Designing a nanobody against a KaiA C-terminal domain-containing protein

How does a binder cover a surface crowded with carboxylates? Acidic side chains are costly to pull out of water unless they find new partners, yet at this site they lie among leucines and aromatic rings that offer nonpolar contact. The surface belongs to a KaiA C-terminal domain-containing protein from the Bacteroidota/Chlorobiota group, and the binder is a nanobody, with three variable loops (CDR1, CDR2 and CDR3) on a supporting framework.

Target sequence: MTDYRYILSDLKKHLQNKYGNSIKDVILFGSRARGDSMEFSDYDILIVLNTNYSWRDEDKILDLCYDIDLKYNILIDAHLISKNELNTIRGRQPVFINAIKSGIYA

Starting nanobody: QVQLVESGGGLVQAGGSLRLSCAASGSIFRIYRMGWYRQAPGKQRELVAAILRGGRTLYGDFVKGRFTISRGNAKNTVYLQMNSLSVEDTAVYYCAAWARLEEEPPEKYWGQGTQVTVSS

Co-folded model of the target and the binder:
């Protein structure tokens, strides 16, 4: 049995060790959150940031996700969004709205 | 737009080897990872191998040391060396890349797949 909540908690902690309070939420969504995936499916994860971020910040956050990939032998498909982006066209896309509304929070 | 082109599939006897290749093309700013998935008839697509930025690799549990993913000398190219093949390895093998175009957020892209058939 895969413990998705433990993995999410570990990921959030790992991100917060580098970025502190800039990490607001870590949210599992997609097929794994719906319970209709196989063990081999990627983990669709939305990372919500309290602060704006650059593409360099995104690169570093993705590298931190790779540490979790290796630890648990999974593949995280990570997506970043800041609080400020939530009220823009990007944040109103169904994928982000549905992840925030119905995803599993760390 | 990113295009992924797989090659190297085919028919091979059990115990044999194949080398798959995948090249990513397009206006790519950065590739974060590339990998291989497979899908056998009636089964769900499963991870075979991935190579991450920095060269670290992951393998599905069924690989058991038989396959090796590597980067090619050509830009944005990965290989999957498949040794000690068995009938259970018969599947369509898909290349995947997690890539960023310019300032767009990274997205996952898929190839069309290459058939691998292992005969007993």

Residues are numbered sequentially along each chain, without an antibody numbering scheme. All structures and binding effects here are model predictions, so experiments could show something different.

1. Q: What does L58V, in CDR2, do to the starting design? A: It is predicted to weaken binding, and the start is kept. The binder's Leu58 rests against target Asp69 and Leu70. The model cannot place the valine variant reliably, so its contacts are unknown, but a shorter side chain may fail to reach that stretch of helix.

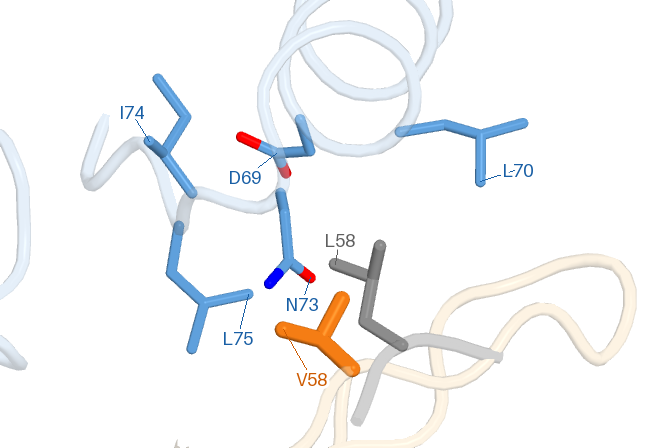
Close-up of L58V, with the old side chain in gray, the new one in orange, and target Asp69, Leu70, Asn73, Ile74 and Leu75 in blue. Here and below, any dashes link polar atoms that lie close in one sampled model; the text counts only contacts that most of the models share.

2. Q: How does the design fare with K108L, which exchanges a charged CDR3 side chain for a hydrocarbon? A: Computed binding goes down sharply, and lysine stays. The binder's Lys108 forms a salt bridge with Asp42 in a target loop. No dependable structure emerges with leucine, which presumably leaves that carboxylate without a countercharge.

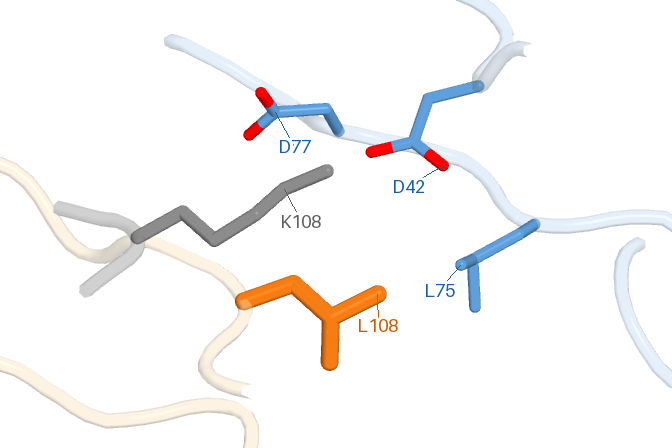
Close-up of K108L with target Asp42, Leu75 and Asp77.

3. Q: What follows from shortening a CDR2 side chain with L52V? A: Predicted binding is about the same, so the substitution is not carried forward. The binder's Leu52 lies against target Tyr66 and Leu70, whereas valine reaches only Tyr66. Elsewhere, binder Tyr37 picks up target Leu75, while binder Leu58 and Trp98 lose target Asp69 and Ala78, respectively. The contact from position 52 to Leu70 appears dispensable.

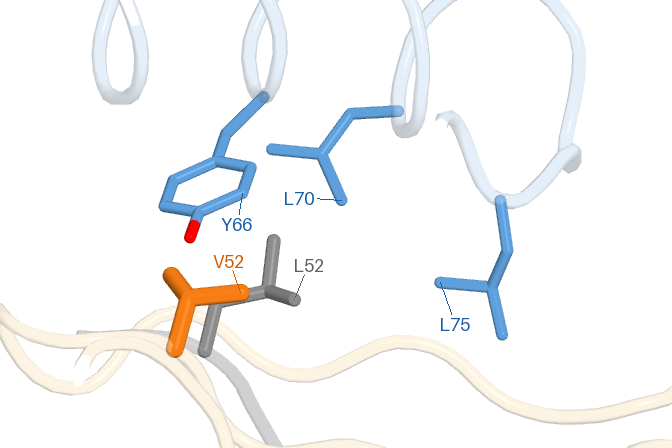
L52V is shown beside target Tyr66, Leu70 and Leu75.

4. Q: What is the effect of T57I, which makes a CDR2 position nonpolar? A: This step is computed to be unfavorable and is dropped. The binder's Thr57 only grazes target Leu70, and the isoleucine variant has no trustworthy placement. The contacts do not explain the loss, though an effect on the loop's own shape is possible.

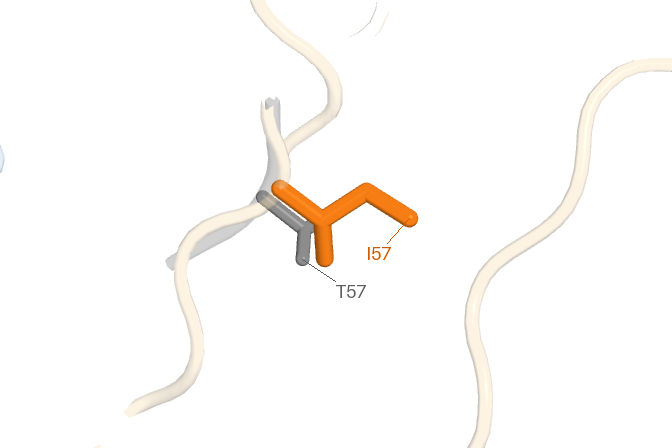
Close-up of T57I, with no target residue near enough to be drawn.

5. Q: How does Y59L, replacing a ring at the end of CDR2, compare with the start? A: Computed binding hardly moves, and tyrosine is retained. The binder's Tyr59 uses its backbone to hydrogen-bond with target Asn73. Leucine merely brushes that residue, and binder Glu46 loses its contact with target Phe40. Neither interaction seems to contribute much in this design.

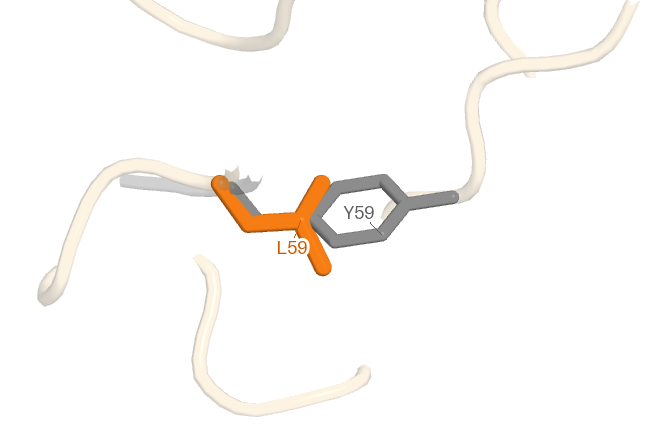
Close-up of Y59L, where no target residue lies within drawing range.

6. Q: What happens with R100S in CDR3? A: The variant is less likely to bind, by the model, and is set aside. The binder's Arg100 makes a salt bridge with Glu58 on a target helix. The serine variant's arrangement is uncertain, but a short, neutral side chain probably lacks both the reach and the charge to replace that pairing.

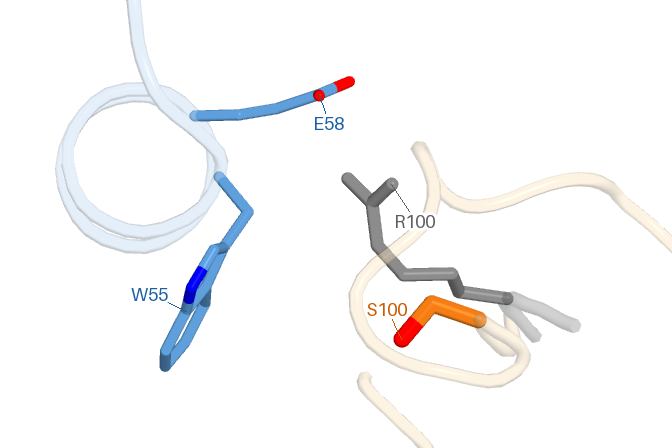
R100S is shown with target Trp55 and Glu58.

7. Q: Where does W98N, trading a CDR3 indole for a small amide, leave the design? A: Predicted binding stays roughly level, so tryptophan remains. The binder's Trp98 hydrogen-bonds to target Asp77 and presses against Asp77 and Ala78. Asparagine keeps the hydrogen bond without the packing, and binder Arg33 gains a salt bridge to Asp77. A hydrogen-bond donor may be enough here, or the new bridge may offset the lost surface.

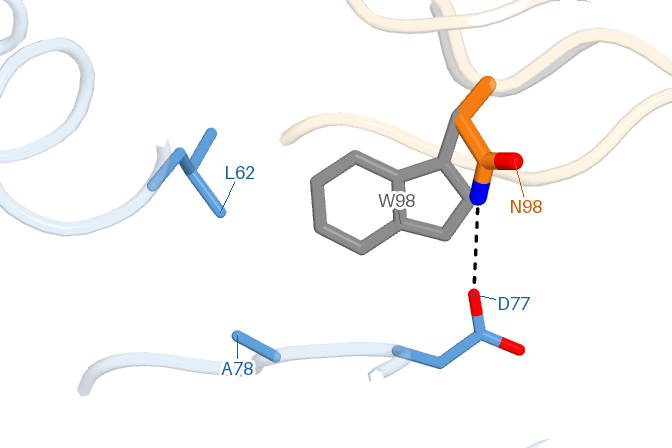
Close-up of W98N with target Leu62, Asp77 and Ala78.

8. Q: What comes of reversing a CDR1 charge with R33E? A: The result is a predicted loss, and arginine stays. The binder's Arg33 forms a salt bridge with target Asp69, lies along Leu75 and hydrogen-bonds to the backbone of Ile76. The model finds no convincing complex for glutamate, which would be expected to repel Asp69 and cannot donate that hydrogen bond.

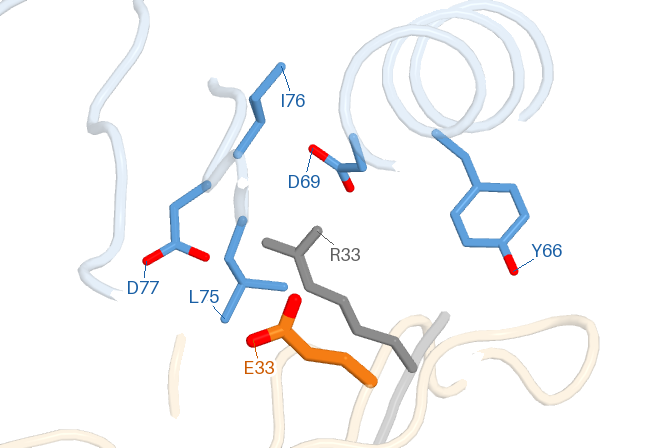
R33E is shown among target Tyr66, Asp69, Leu75, Ile76 and Asp77.

9. Q: What does K108S, placing a small polar residue in CDR3, do? A: It is predicted to weaken binding greatly, leaving the start as the best design so far. Serine cannot reproduce the salt bridge from binder Lys108 to target Asp42, and the variant is not placed with any certainty. Since polar and nonpolar replacements both fare badly, the missing positive charge is the likely cause.

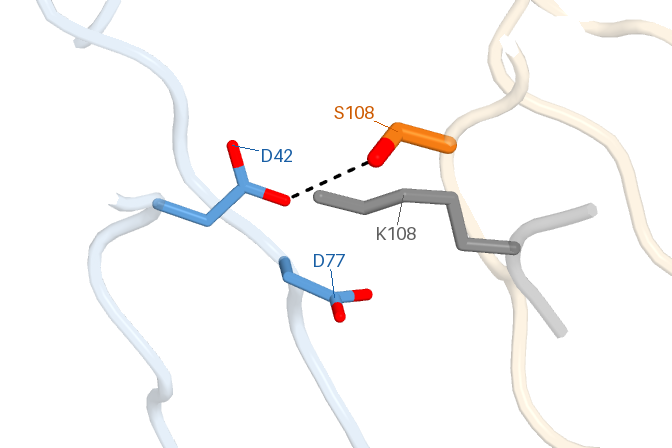
Close-up of K108S with target Asp42 and Asp77.

10. Q: What comes of reversing a CDR2 charge with R56D? A: Computed binding goes up, and this variant becomes the best design so far. The binder's Arg56 has a salt bridge with target Asp67 and touches Leu70. Aspartate keeps the Leu70 contact and gives up the bridge, so the contacts do not account for the gain. A salt bridge in a modelled structure need not be a net benefit, since charged groups must shed water and mobility to pair.

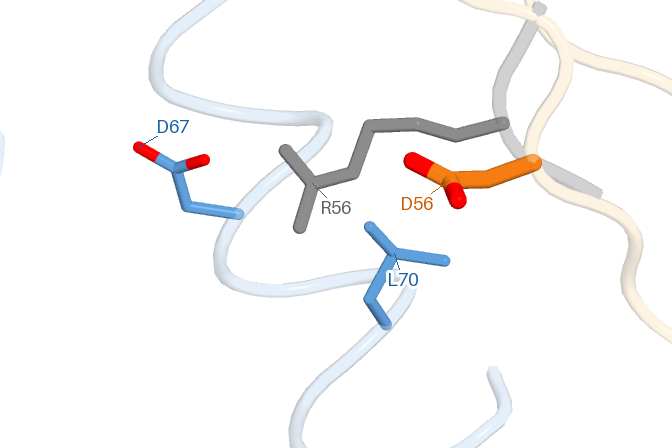
R56D is shown beside target Asp67 and Leu70.

11. Q: With R56D in place, how does K108S fare? A: It brings a large predicted loss and is discarded. In this background, binder Lys108 bridges to target Asp77 as well as Asp42, while the serine variant again yields no reliable complex. The change in CDR2 evidently does not relieve the need for a positive charge between these aspartates.

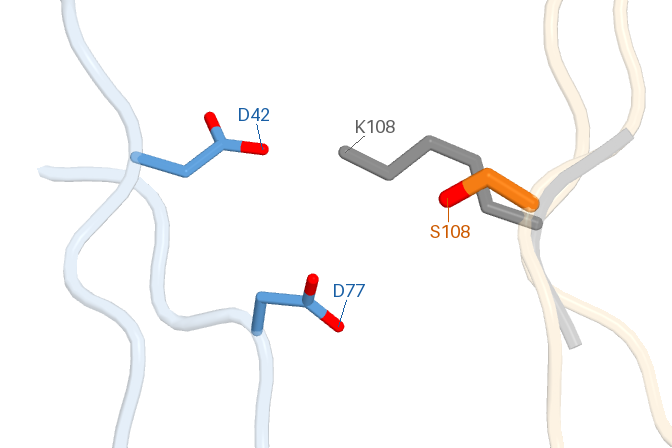
Close-up of K108S alongside target Asp42 and Asp77.

12. Q: What is the effect of Y32M, in CDR1, on the R56D design? A: It is computed to be favorable, so Y32M/R56D is carried forward. The binder's Tyr32 hydrogen-bonds to target Asp59 and sits against Asp59 and Leu62. Methionine keeps the packing against Asp59 and a backbone hydrogen bond to target Tyr66, but loses the other contacts. Meanwhile, binder Arg100 gains contact with target Trp55 and a salt bridge to Asp59, and binder Pro106 leaves target Glu58. Replacing the rigid phenol may free Asp59 for a charged partner.

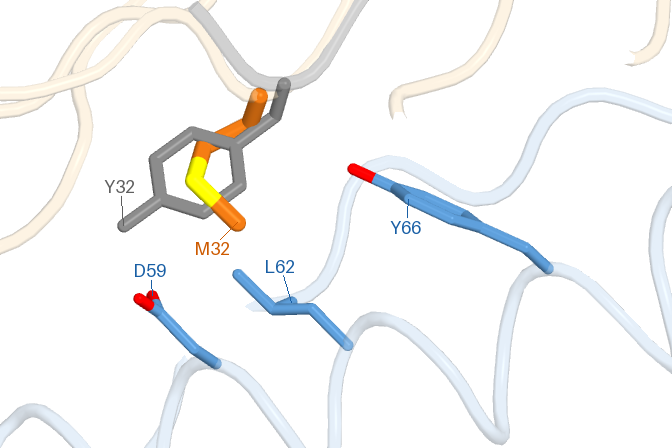
Y32M is shown with target Asp59, Leu62 and Tyr66.

13. Q: How does R33M, a long but neutral replacement in CDR1, compare with the best design so far? A: Computed binding goes down, and the substitution is dropped. The binder's Arg33 lies against target Tyr66 and Leu75 while engaging Asp69 and the Ile76 backbone. Methionine only skims Tyr66 and Leu75. Binder Trp98 also shifts its packing from target Leu75 to Asp77, and binder Asp61 is no longer close to the like-charged target Glu39. Together with R33E, this suggests that arginine's charged, hydrogen-bonding tip matters in its own right.

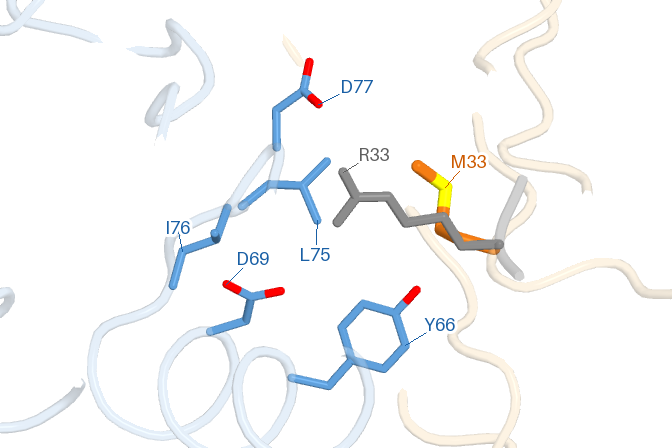
Close-up of R33M with target Tyr66, Asp69, Leu75, Ile76 and Asp77.

14. Q: What follows from enlarging a CDR2 side chain with A50I? A: The model sees little difference in binding, and alanine stays. The binder's Ala50 scarcely reaches target Leu75. Isoleucine settles against it, but framework Leu47 of the binder loses its own contact there. One nonpolar contact seems simply to replace another.

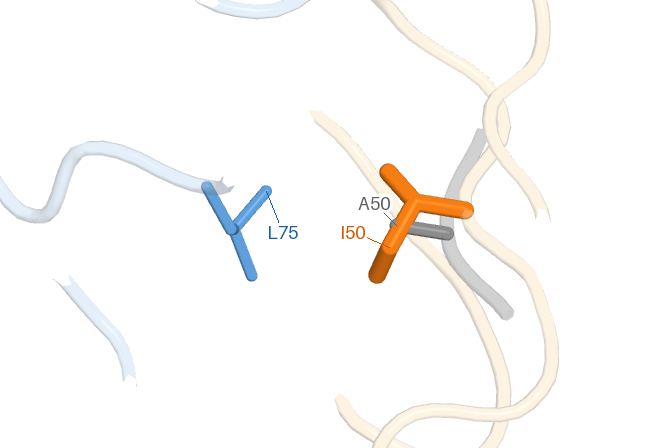
A50I is shown next to target Leu75.

15. Q: What happens when L52Y puts an aromatic ring in CDR2? A: It is predicted to strengthen binding, making Y32M/L52Y/R56D the best design so far. Where binder Leu52 touches target Tyr66 and Leu70, tyrosine lies against Tyr66 and Asp69 and hydrogen-bonds to Asp69. Binder Met32 also gains contact with Tyr66, and binder Leu58 moves from target Asp69 and Leu70 to Asn73. Since leucine and valine performed alike, the advantage plausibly comes from combining a ring with a hydroxyl that reaches the carboxylate.

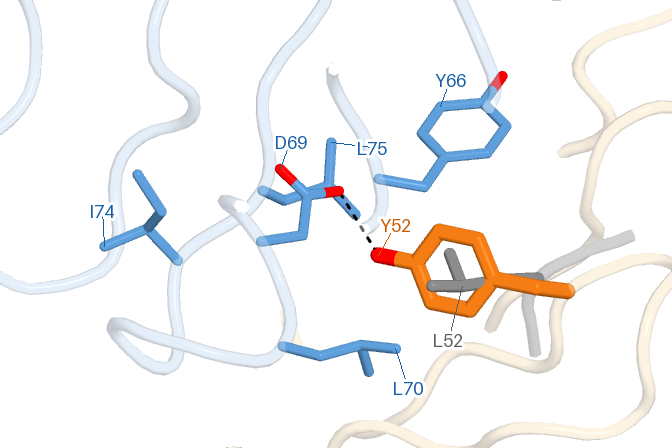
Close-up of L52Y with target Tyr66, Asp69, Leu70, Ile74 and Leu75.

16. Q: Where does M32E, adding an acid to CDR1, leave the design? A: Predicted binding is essentially unchanged, and methionine is kept. The binder's Met32 now touches target Asp59, Leu62 and Tyr66. Glutamate keeps the Tyr66 contact but sets its charge near Asp59, and binder Arg53 loses its salt bridge to target Asp63. New contacts may compensate: binder Gln44 hydrogen-bonds to the backbone of target Asp36, and binder Pro105 meets target Glu58.

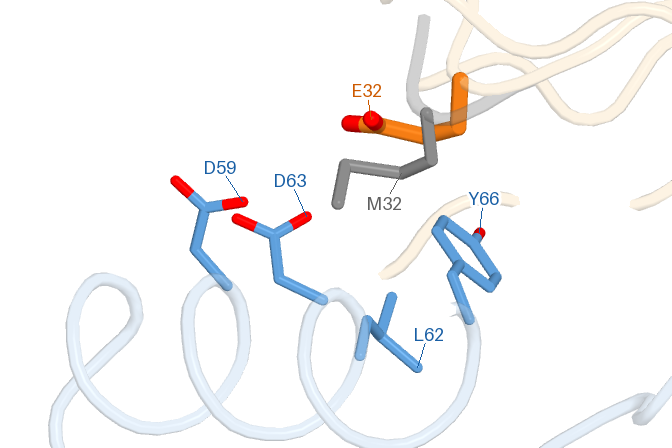
M32E is shown among target Asp59, Leu62, Asp63 and Tyr66.

17. Q: What does Y52R, adding a positive charge to CDR2, do? A: This variant is less likely to bind, by the model, so tyrosine stays. Arginine keeps the contact with target Tyr66, forms a salt bridge with Asp67 and hydrogen-bonds to the backbone of Asp63. However, it loses the packing and hydrogen bond between binder Tyr52 and target Asp69, which appear to be worth more. As at binder position 56, the variant that pairs with Asp67 is the less favored one.

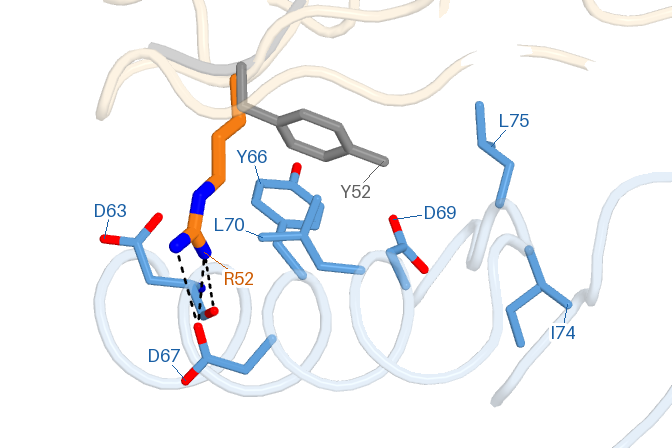
Close-up of Y52R with nearby target residues, including Asp63, Tyr66, Asp67 and Asp69.

The best design overall is Y32M/L52Y/R56D, a large predicted gain over the start, and its interface is modelled with confidence.

Final nanobody: QVQLVESGGGLVQAGGSLRLSCAASGSIFRIMRMGWYRQAPGKQRELVAAIYRGGDTLYGDFVKGRFTISRGNAKNTVYLQMNSLSVEDTAVYYCAAWARLEEEPPEKYWGQGTQVTVSS

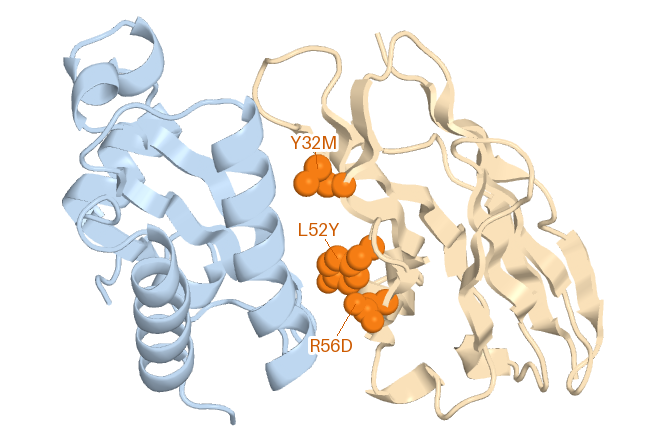
The whole final complex, with the target in pale blue, the binder in pale orange and the side chains of Y32M/L52Y/R56D as orange spheres.

What does this target want from a binder? The predictions favor positive charge at particular places. Foremost is binder Lys108, between target Asp42 and Asp77. Next come binder Arg33, against target Asp69 and the strand at Leu75 and Ile76, and binder Arg100, against target Trp55, Glu58 and Asp59.

Around target Tyr66, the predictions favor tyrosine at binder position 52, where it can hydrogen-bond to target Asp69, and a flexible side chain at binder position 32, where methionine beats tyrosine and glutamate does about as well as methionine. In the binder's CDR2 they also prefer aspartate to arginine at 56, threonine to isoleucine at 57 and leucine to valine at 58. Binder positions 50, 59 and 98 tolerate the replacements tried.

By the model, the main thing to avoid is removing the positive charge at binder position 108, 33 or 100. Positive charge is not favored everywhere on this acidic surface, however: arginine at binder position 52 or 56 reaches target Asp67 and is still predicted to bind less well than tyrosine and aspartate, respectively.